# Substitutions at the interface of a profilin minibinder

The target was profilin from Eumetazoa.

Target sequence: MAELSITKKSQFQVRGLPAAVKMNQLSNLLQDALISTGHVHQCAIIRRNDANVRASSLGFNLYPDQVSLLLDAFKNPPQTRQDGIYFDEAQYKCVRADKNSIYAKCAKKGLVLVKTVTLMIIATYNENMFPSVCVEAVEKLADYFKEKGM

Starting binder sequence: NIVERLARFGEQFYILLMSADSGEEAKSYRERLLYLLKEWKKDFKNEEFESEEEKEESRKEFEELMEKLRIFLLKEIEERAKEKEEEENQ

Structure prediction before any mutation:
């Protein structure tokens, strides 16, 4: 089992600072599991039932309408395979769409969406990144969440 | 189980290769494959097993799958690259 580089730590504590500064476990997972590979450009974790952005990488700003569009892509996989996905002001061609996984690309850029029990992981890659590394990292993180009932 | 994860990797790799839009893009998958299979060997080396018997049985399955994937995917990379190059020369 290739482990995600995740240690069990309940809280990040900075000595002398107020306890209100709280470690974001999901942001740490994005950094350690996805960004650190060097093959994920931007990523986020969405709570599916309300489209809430639970965590996102630096500079990856998602608005509710954009998130809802991505969630909707899972509702009819055959339609998504035919039409692709509108993202980042472009129509991305669908490479794969099934119940829990959608891969799409536009030129050398790509978009990876993977659902878990309660979450959706969003990741992108650019022309300097290996799509297969990005995809596998996202699927592995999704497996981790599924094992946790999430 | 690491053998199942390797199999999933192979499927994902193939799907992405078939989405390549040019001969150059398809050819780039060769270096990617070789690099990634080397990384998978490291992942197996670091995988934890409950016994030496389990490890040895998994090692055999892992190596067999690695070799099958290497042969199959290298061939598919070459074929996809040729297909896209022919389209580009029209």

All structures and changes in binding were predicted computationally for each variant, not measured.

## The binder's helices and the surface around target Glu136

The first mutant carried isoleucine in place of Arg5 and glutamine in place of Ser19, both in binder helix 1, and ranked far worse than the starting design. Arg5 had made no stable contact, while Ser19 had rested against target Val95 and formed a backbone hydrogen bond to target Lys105. The mutant could not be placed reliably on profilin, so its contacts offered no explanation, and neither substitution could be singled out.

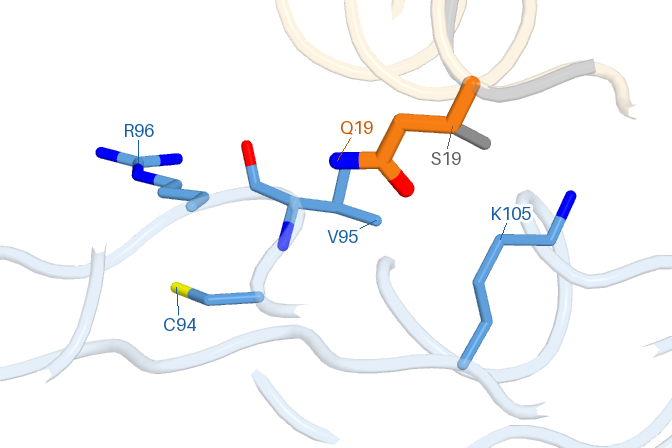
Glutamine in place of binder Ser19, overlaid on the earlier pose near target Cys94, Val95, Arg96 and Lys105 (old side chain gray, new orange, target residues blue). Each close-up shows one of several predicted models, with close polar atoms joined by dashes; the text goes by what most predictions agree on, which may be fewer bonds.

Tyrosine in place of Phe13, in binder helix 1, greatly underperformed in silico. The phenylalanine had only grazed target Ser132, and the mutant had no dependable bound arrangement. The added hydroxyl may have been hard to accommodate, although the contacts did not establish this.

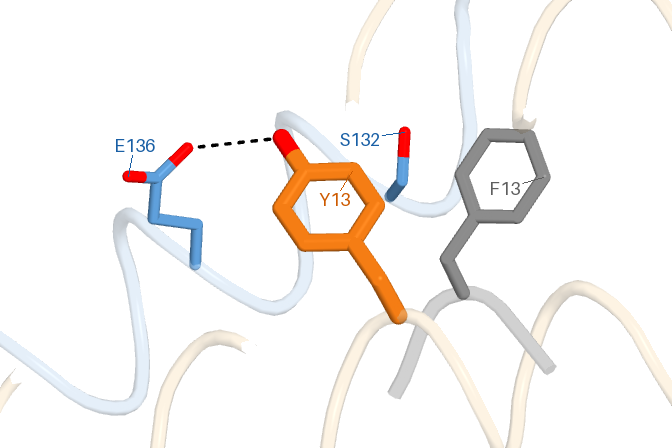
Tyrosine in place of binder Phe13, beside target Ser132 and Glu136.

A mutant with methionine in place of Leu36 and tyrosine in place of Trp40, in binder helix 2, ranked higher and became the parent sequence. The flexible methionine kept leucine's contact with target Val133 and also reached target Glu136. The tyrosine hydrogen-bonded to that glutamate, which tryptophan had scarcely met. Binder Phe13, Arg32 and Tyr35 gained packing, while binder Arg8 lost its salt bridge to Glu136. A closer fit probably helped, but the two contributions could not be separated.

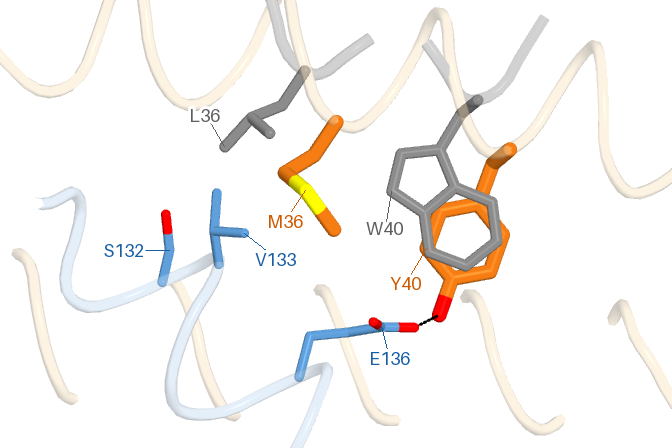
Methionine and tyrosine in place of binder Leu36 and Trp40, with target Ser132, Val133 and Glu136.

Glutamate in place of Leu69, in binder helix 3, left the ranking essentially unchanged and was not kept. Neither side chain engaged the target consistently.

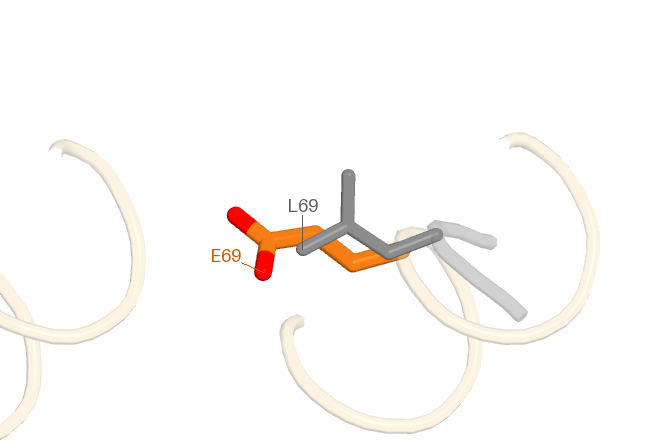
Glutamate in place of binder Leu69, with no target residue close enough to draw.

With leucine in place of Ile15 (binder helix 1) and glutamine in place of Asp43 (helix 2), the next mutant ranked about level with the parent sequence, which was retained. Isoleucine had touched target Val95 and Arg96, whereas leucine met only Arg96. Binder position 43 stayed at the fringe, near target Lys140, and binder Tyr35 gained contact with target Phe130. These differences were apparently minor or offsetting.

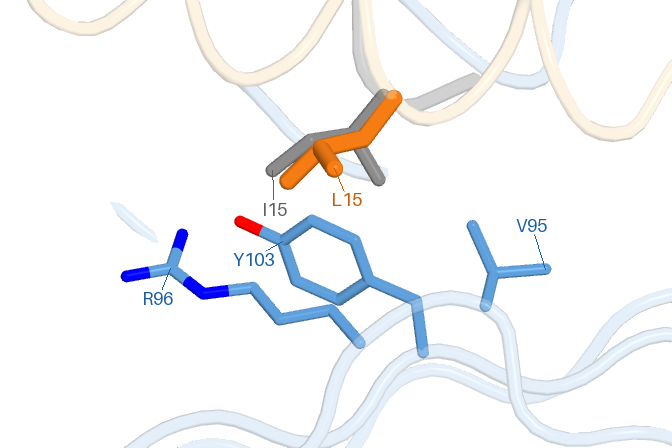
Leucine in place of binder Ile15, near target Val95, Arg96 and Tyr103.

## The target helix bearing Val135 and the strand bearing Lys105

Phenylalanine in place of Gln12, in binder helix 1, ranked far lower. The ring preserved glutamine's contacts with target Val135 and Glu139 and added target Tyr103, but binder Arg32 and Tyr35 lost packing. A bulky nonpolar group probably suited the neighboring carboxylate poorly.

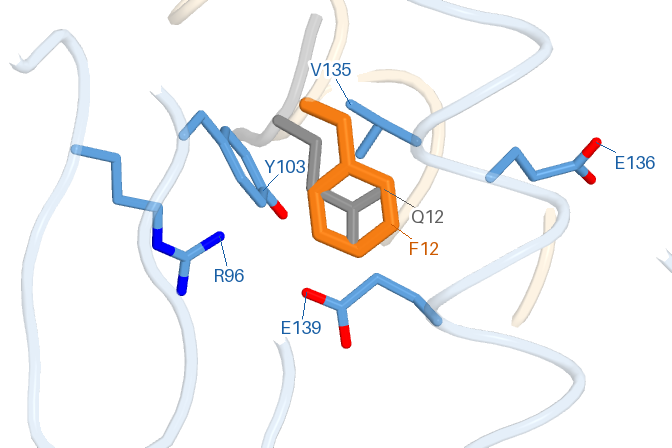
Phenylalanine in place of binder Gln12, among target Tyr103, Val135 and Glu139.

Combining leucine in place of Arg32 with tyrosine in place of Met36, in binder helix 2, gave a far worse ranking. Position 32 kept target Phe130 but lost target Pro131, while position 36 still met target Val133 and Glu136. The binder shifted, its Glu11 pairing with target Arg96 as its Phe13 and Tyr35 lost contacts. Either the shorter leucine or the bulkier tyrosine could have disturbed the fit.

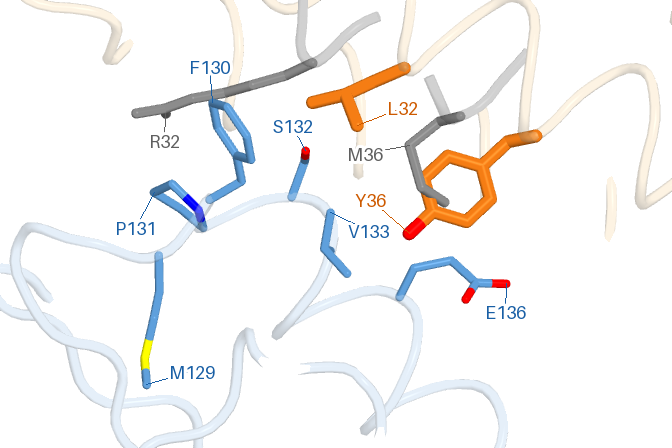
Leucine and tyrosine in place of binder Arg32 and Met36, near target Phe130, Pro131, Val133 and Glu136.

Glycine in place of Leu16, in binder helix 1, underperformed the parent sequence in silico. Leucine had covered target Pro131, Ser132 and Val135, and glycine held none of them. The binder moved, gaining contacts through its Arg5 but losing others at its Arg8, Ile15 and Ser19. This suggested that leucine served as a hydrophobic anchor, though glycine also tends to destabilize helices.

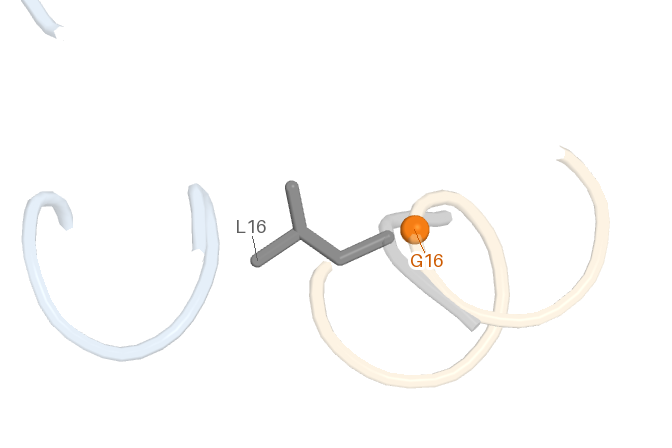
Glycine in place of binder Leu16, with the old binder overlaid on the new pose and no target residue close enough to draw.

The mutant with valine in place of Glu25, in binder helix 2, ranked much lower. The salt bridge to target Lys105 disappeared, and valine found no lasting partner. Binder Arg32, Tyr35 and Met36 also lost packing, so the charge pair may have helped to seat the whole helix.

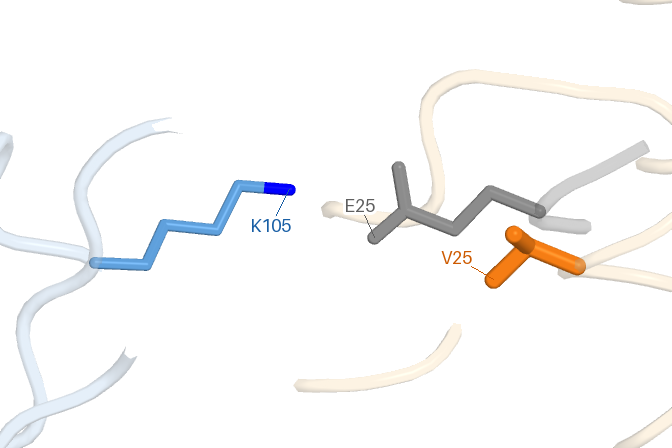
Valine in place of binder Glu25, with target Lys105.

Arginine in place of binder Gln12 outperformed the parent sequence in silico and was carried forward. It still lay against target Val135 and Glu139 and added salt bridges to target Glu136 and Glu139, while packing along binder helix 2 rearranged. A long side chain with a positive tip appeared to suit this partly nonpolar, partly acidic patch, despite the like charge of target Arg96 nearby.

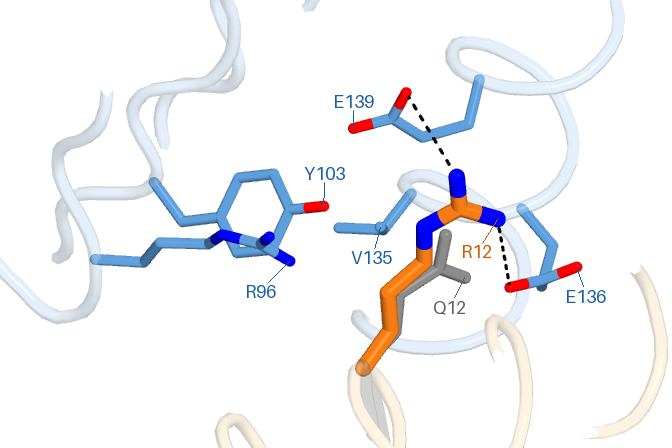
Arginine in place of binder Gln12, among target Arg96, Val135, Glu136 and Glu139.

A mutant bearing glutamate in place of binder Arg12 and lysine in place of binder Asp43 ranked far below the new parent sequence. Position 12 lost both salt bridges and set a negative charge beside target Glu139. Position 43, previously paired with target Lys140, now confronted it with a positive charge, although it gained a bridge to target Glu136. Repulsion at either site could have contributed.

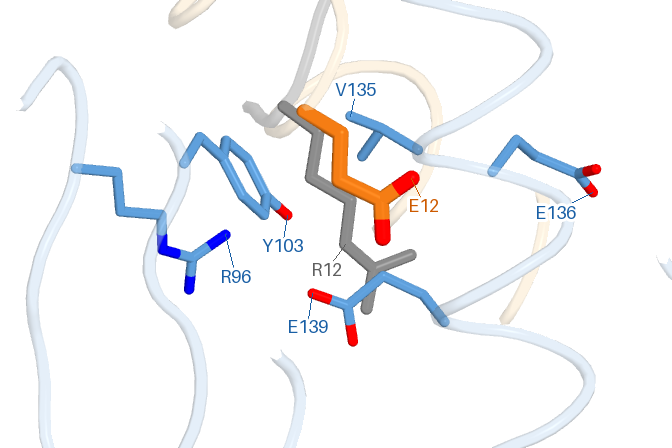
Glutamate in place of binder Arg12, near target Val135, Glu136 and Glu139.

Tyrosine in place of binder Glu25 ranked worse. Like valine, it gave up the salt bridge to target Lys105 and made no stable contact of its own. Binder Arg12 also lost its bridge to target Glu139. The results for two dissimilar neutral residues pointed to a need for the glutamate's charge.

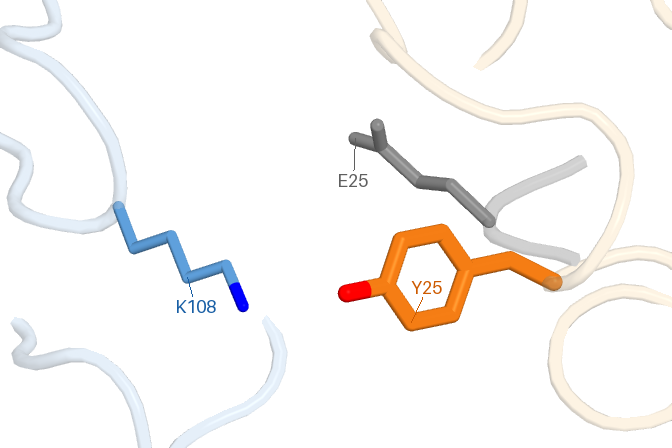
Tyrosine in place of binder Glu25, near target Lys108, with the old binder overlaid on the new pose.

With tryptophan in place of Arg12, the binder underperformed by a wide margin in silico. The indole hydrogen-bonded to target Tyr103 and lay against target Val135, Glu136 and Glu139, but both of arginine's salt bridges were gone. Binder Arg8 picked up a bridge to Glu139, and binder Phe9 lost contact with Glu136. As with phenylalanine, aromatic bulk seemed a poor match for this acidic surface, however well it packed.

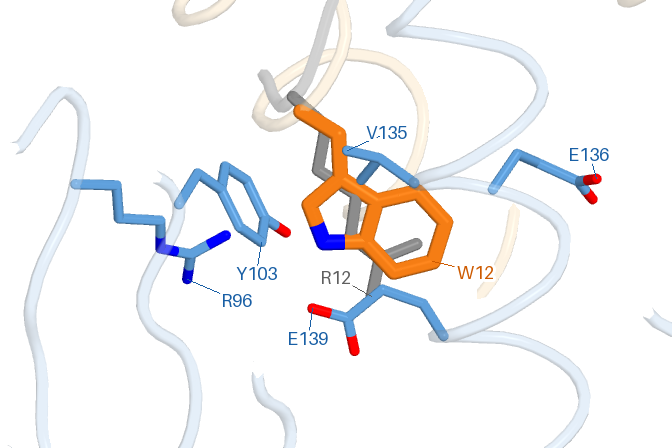
Tryptophan in place of binder Arg12, among target Tyr103, Val135, Glu136 and Glu139.

Glutamine in place of binder Ser19, this time alone, ranked about the same as the parent sequence and was not adopted. Contact with target Val95 persisted, as did the backbone hydrogen bond to target Lys105. Binder Arg12 lost its bridge to target Glu139 at no evident cost. This hinted that the first mutant had suffered from its Arg5 substitution, although the parent sequence had since changed.

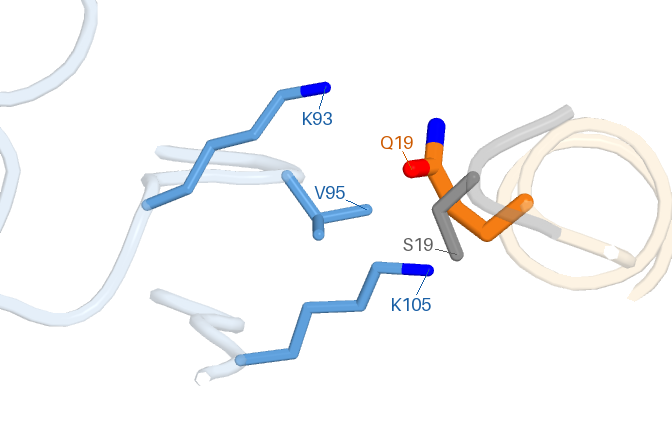
Glutamine in place of binder Ser19, beside target Lys93, Val95 and Lys105.

Lysine in place of binder Arg12, together with aspartate in place of binder Glu25, ranked far worse. The original residues had formed salt bridges to target Glu136, Glu139 and Lys105, but no reliable complex was obtained for comparison. Since both charges were conserved, side-chain reach or hydrogen-bonding geometry probably mattered at one or both sites.

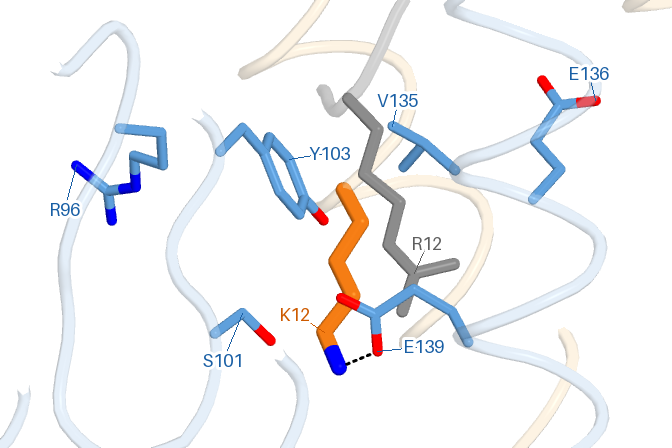
Lysine in place of binder Arg12, near target Arg96, Tyr103, Glu136 and Glu139.

## Target Phe130 and the lysines at the rim

Isoleucine in place of Ser28, in binder helix 2, made no appreciable difference to the ranking and was not retained. It settled against target Phe130, which serine had only brushed, while binder Arg32 lost contact with target Val133. The extra hydrophobic contact brought no net predicted benefit.

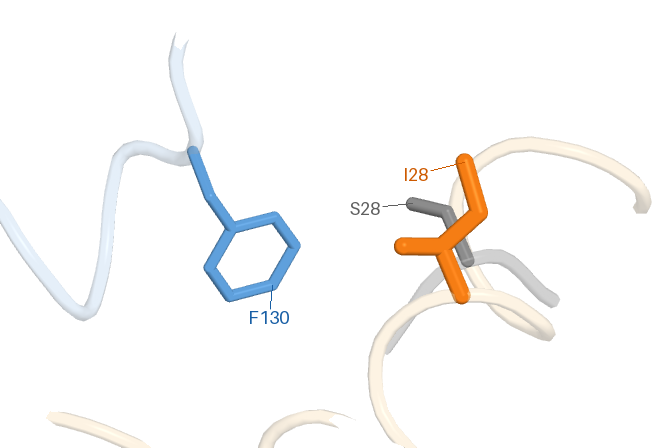
Isoleucine in place of binder Ser28, beside target Phe130.

The mutant with glutamate in place of Asp21, in the loop between binder helices 1 and 2, ranked on a par with the parent sequence and was set aside. Its salt bridge moved from target Lys105 to target Lys93, and binder Ser19 gained a hydrogen bond to Lys105. One charge pair apparently stood in for the other.

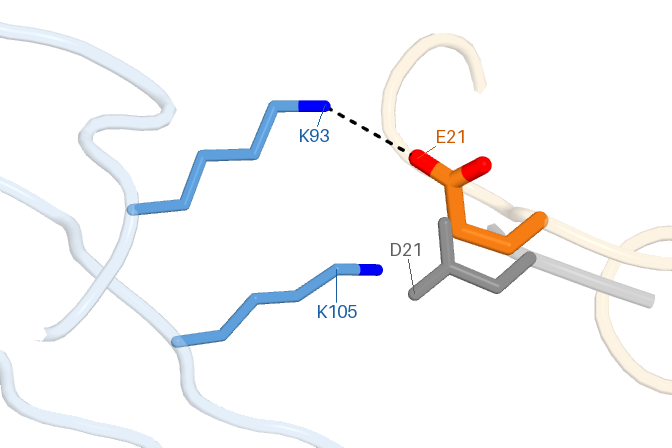
Glutamate in place of binder Asp21, with target Lys93 and Lys105.

Glutamine in place of Arg32, in binder helix 2, ranked better and entered the parent sequence. Arginine had lain against target Phe130 and Val133. Glutamine kept Phe130, contacted target Ser132 and hydrogen-bonded to its backbone. Binder Glu31 and Tyr35 gained packing and binder Ser19 added a hydrogen bond to target Lys105, although binder Leu16 and Met36 lost some contact. The shorter amide probably fitted the start of the target helix more closely.

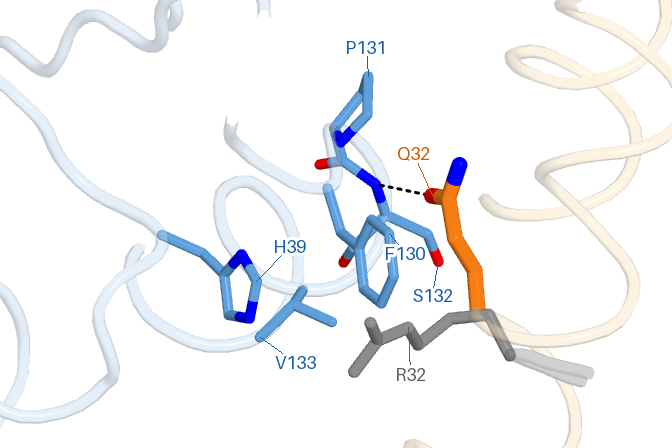
Glutamine in place of binder Arg32, near target Phe130, Ser132 and Val133.

Tryptophan in place of Glu24, in binder helix 2, ranked much the same and was not kept. The glutamate had only skimmed target Lys108 and tryptophan made no persistent contact, consistent with a peripheral position.

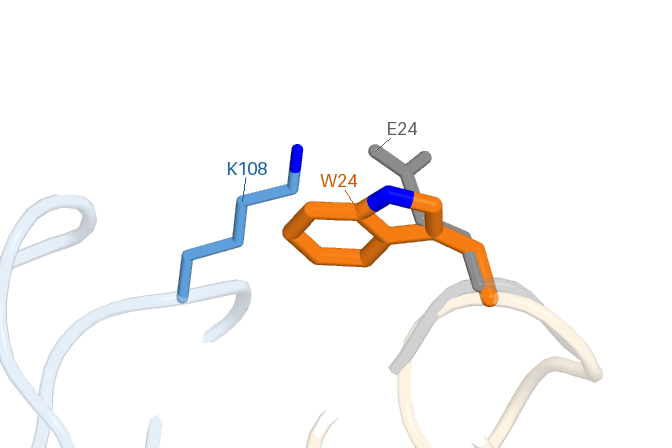
Tryptophan in place of binder Glu24, with target Lys108.

## The whole interface

The best design carried arginine in place of Gln12, glutamine in place of Arg32, methionine in place of Leu36 and tyrosine in place of Trp40. It ranked far higher than the starting design, and its interface was predicted with confidence.

Final binder sequence: NIVERLARFGERFYILLMSADSGEEAKSYREQLLYMLKEYKKDFKNEEFESEEEKEESRKEFEELMEKLRIFLLKEIEERAKEKEEEENQ

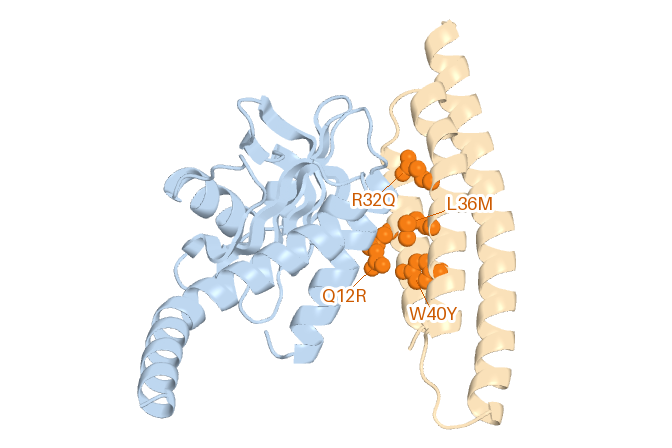
The final complex, with the target pale blue, the binder pale orange and the side chains that differ from the start as orange spheres.

The predictions favored a binder that laid two helices over the target segment from Phe130 to Lys140, combining nonpolar packing with well-placed polar groups. Arginine was preferred at binder position 12, facing target Glu136 and Glu139, as was glutamine at position 32, bonding to the backbone of target Ser132. Binder Met36 and Tyr40 were favored as a pair, covering target Val133 and giving Glu136 a hydrogen-bond donor. Binder Phe13 and Leu16 supplied hydrophobic bulk near target Ser132 and Val135, and binder Glu25 provided an acidic partner for target Lys105.

The predictions disfavored aromatic residues at binder position 12, tyrosine at 13, glycine at 16 and neutral residues at 25. Also disfavored, though tested only in pairs, were charge reversals at 12 and 43, shorter residues of the same charge at 12 and 25, leucine at 32 with tyrosine at 36, and isoleucine at 5 with glutamine at 19. Binder positions 15, 21, 24, 28 and 69 tolerated the substitutions tried without benefit. Overall, added packing alone did not improve predicted binding, and each gain came with a new hydrogen bond or salt bridge to the target helix.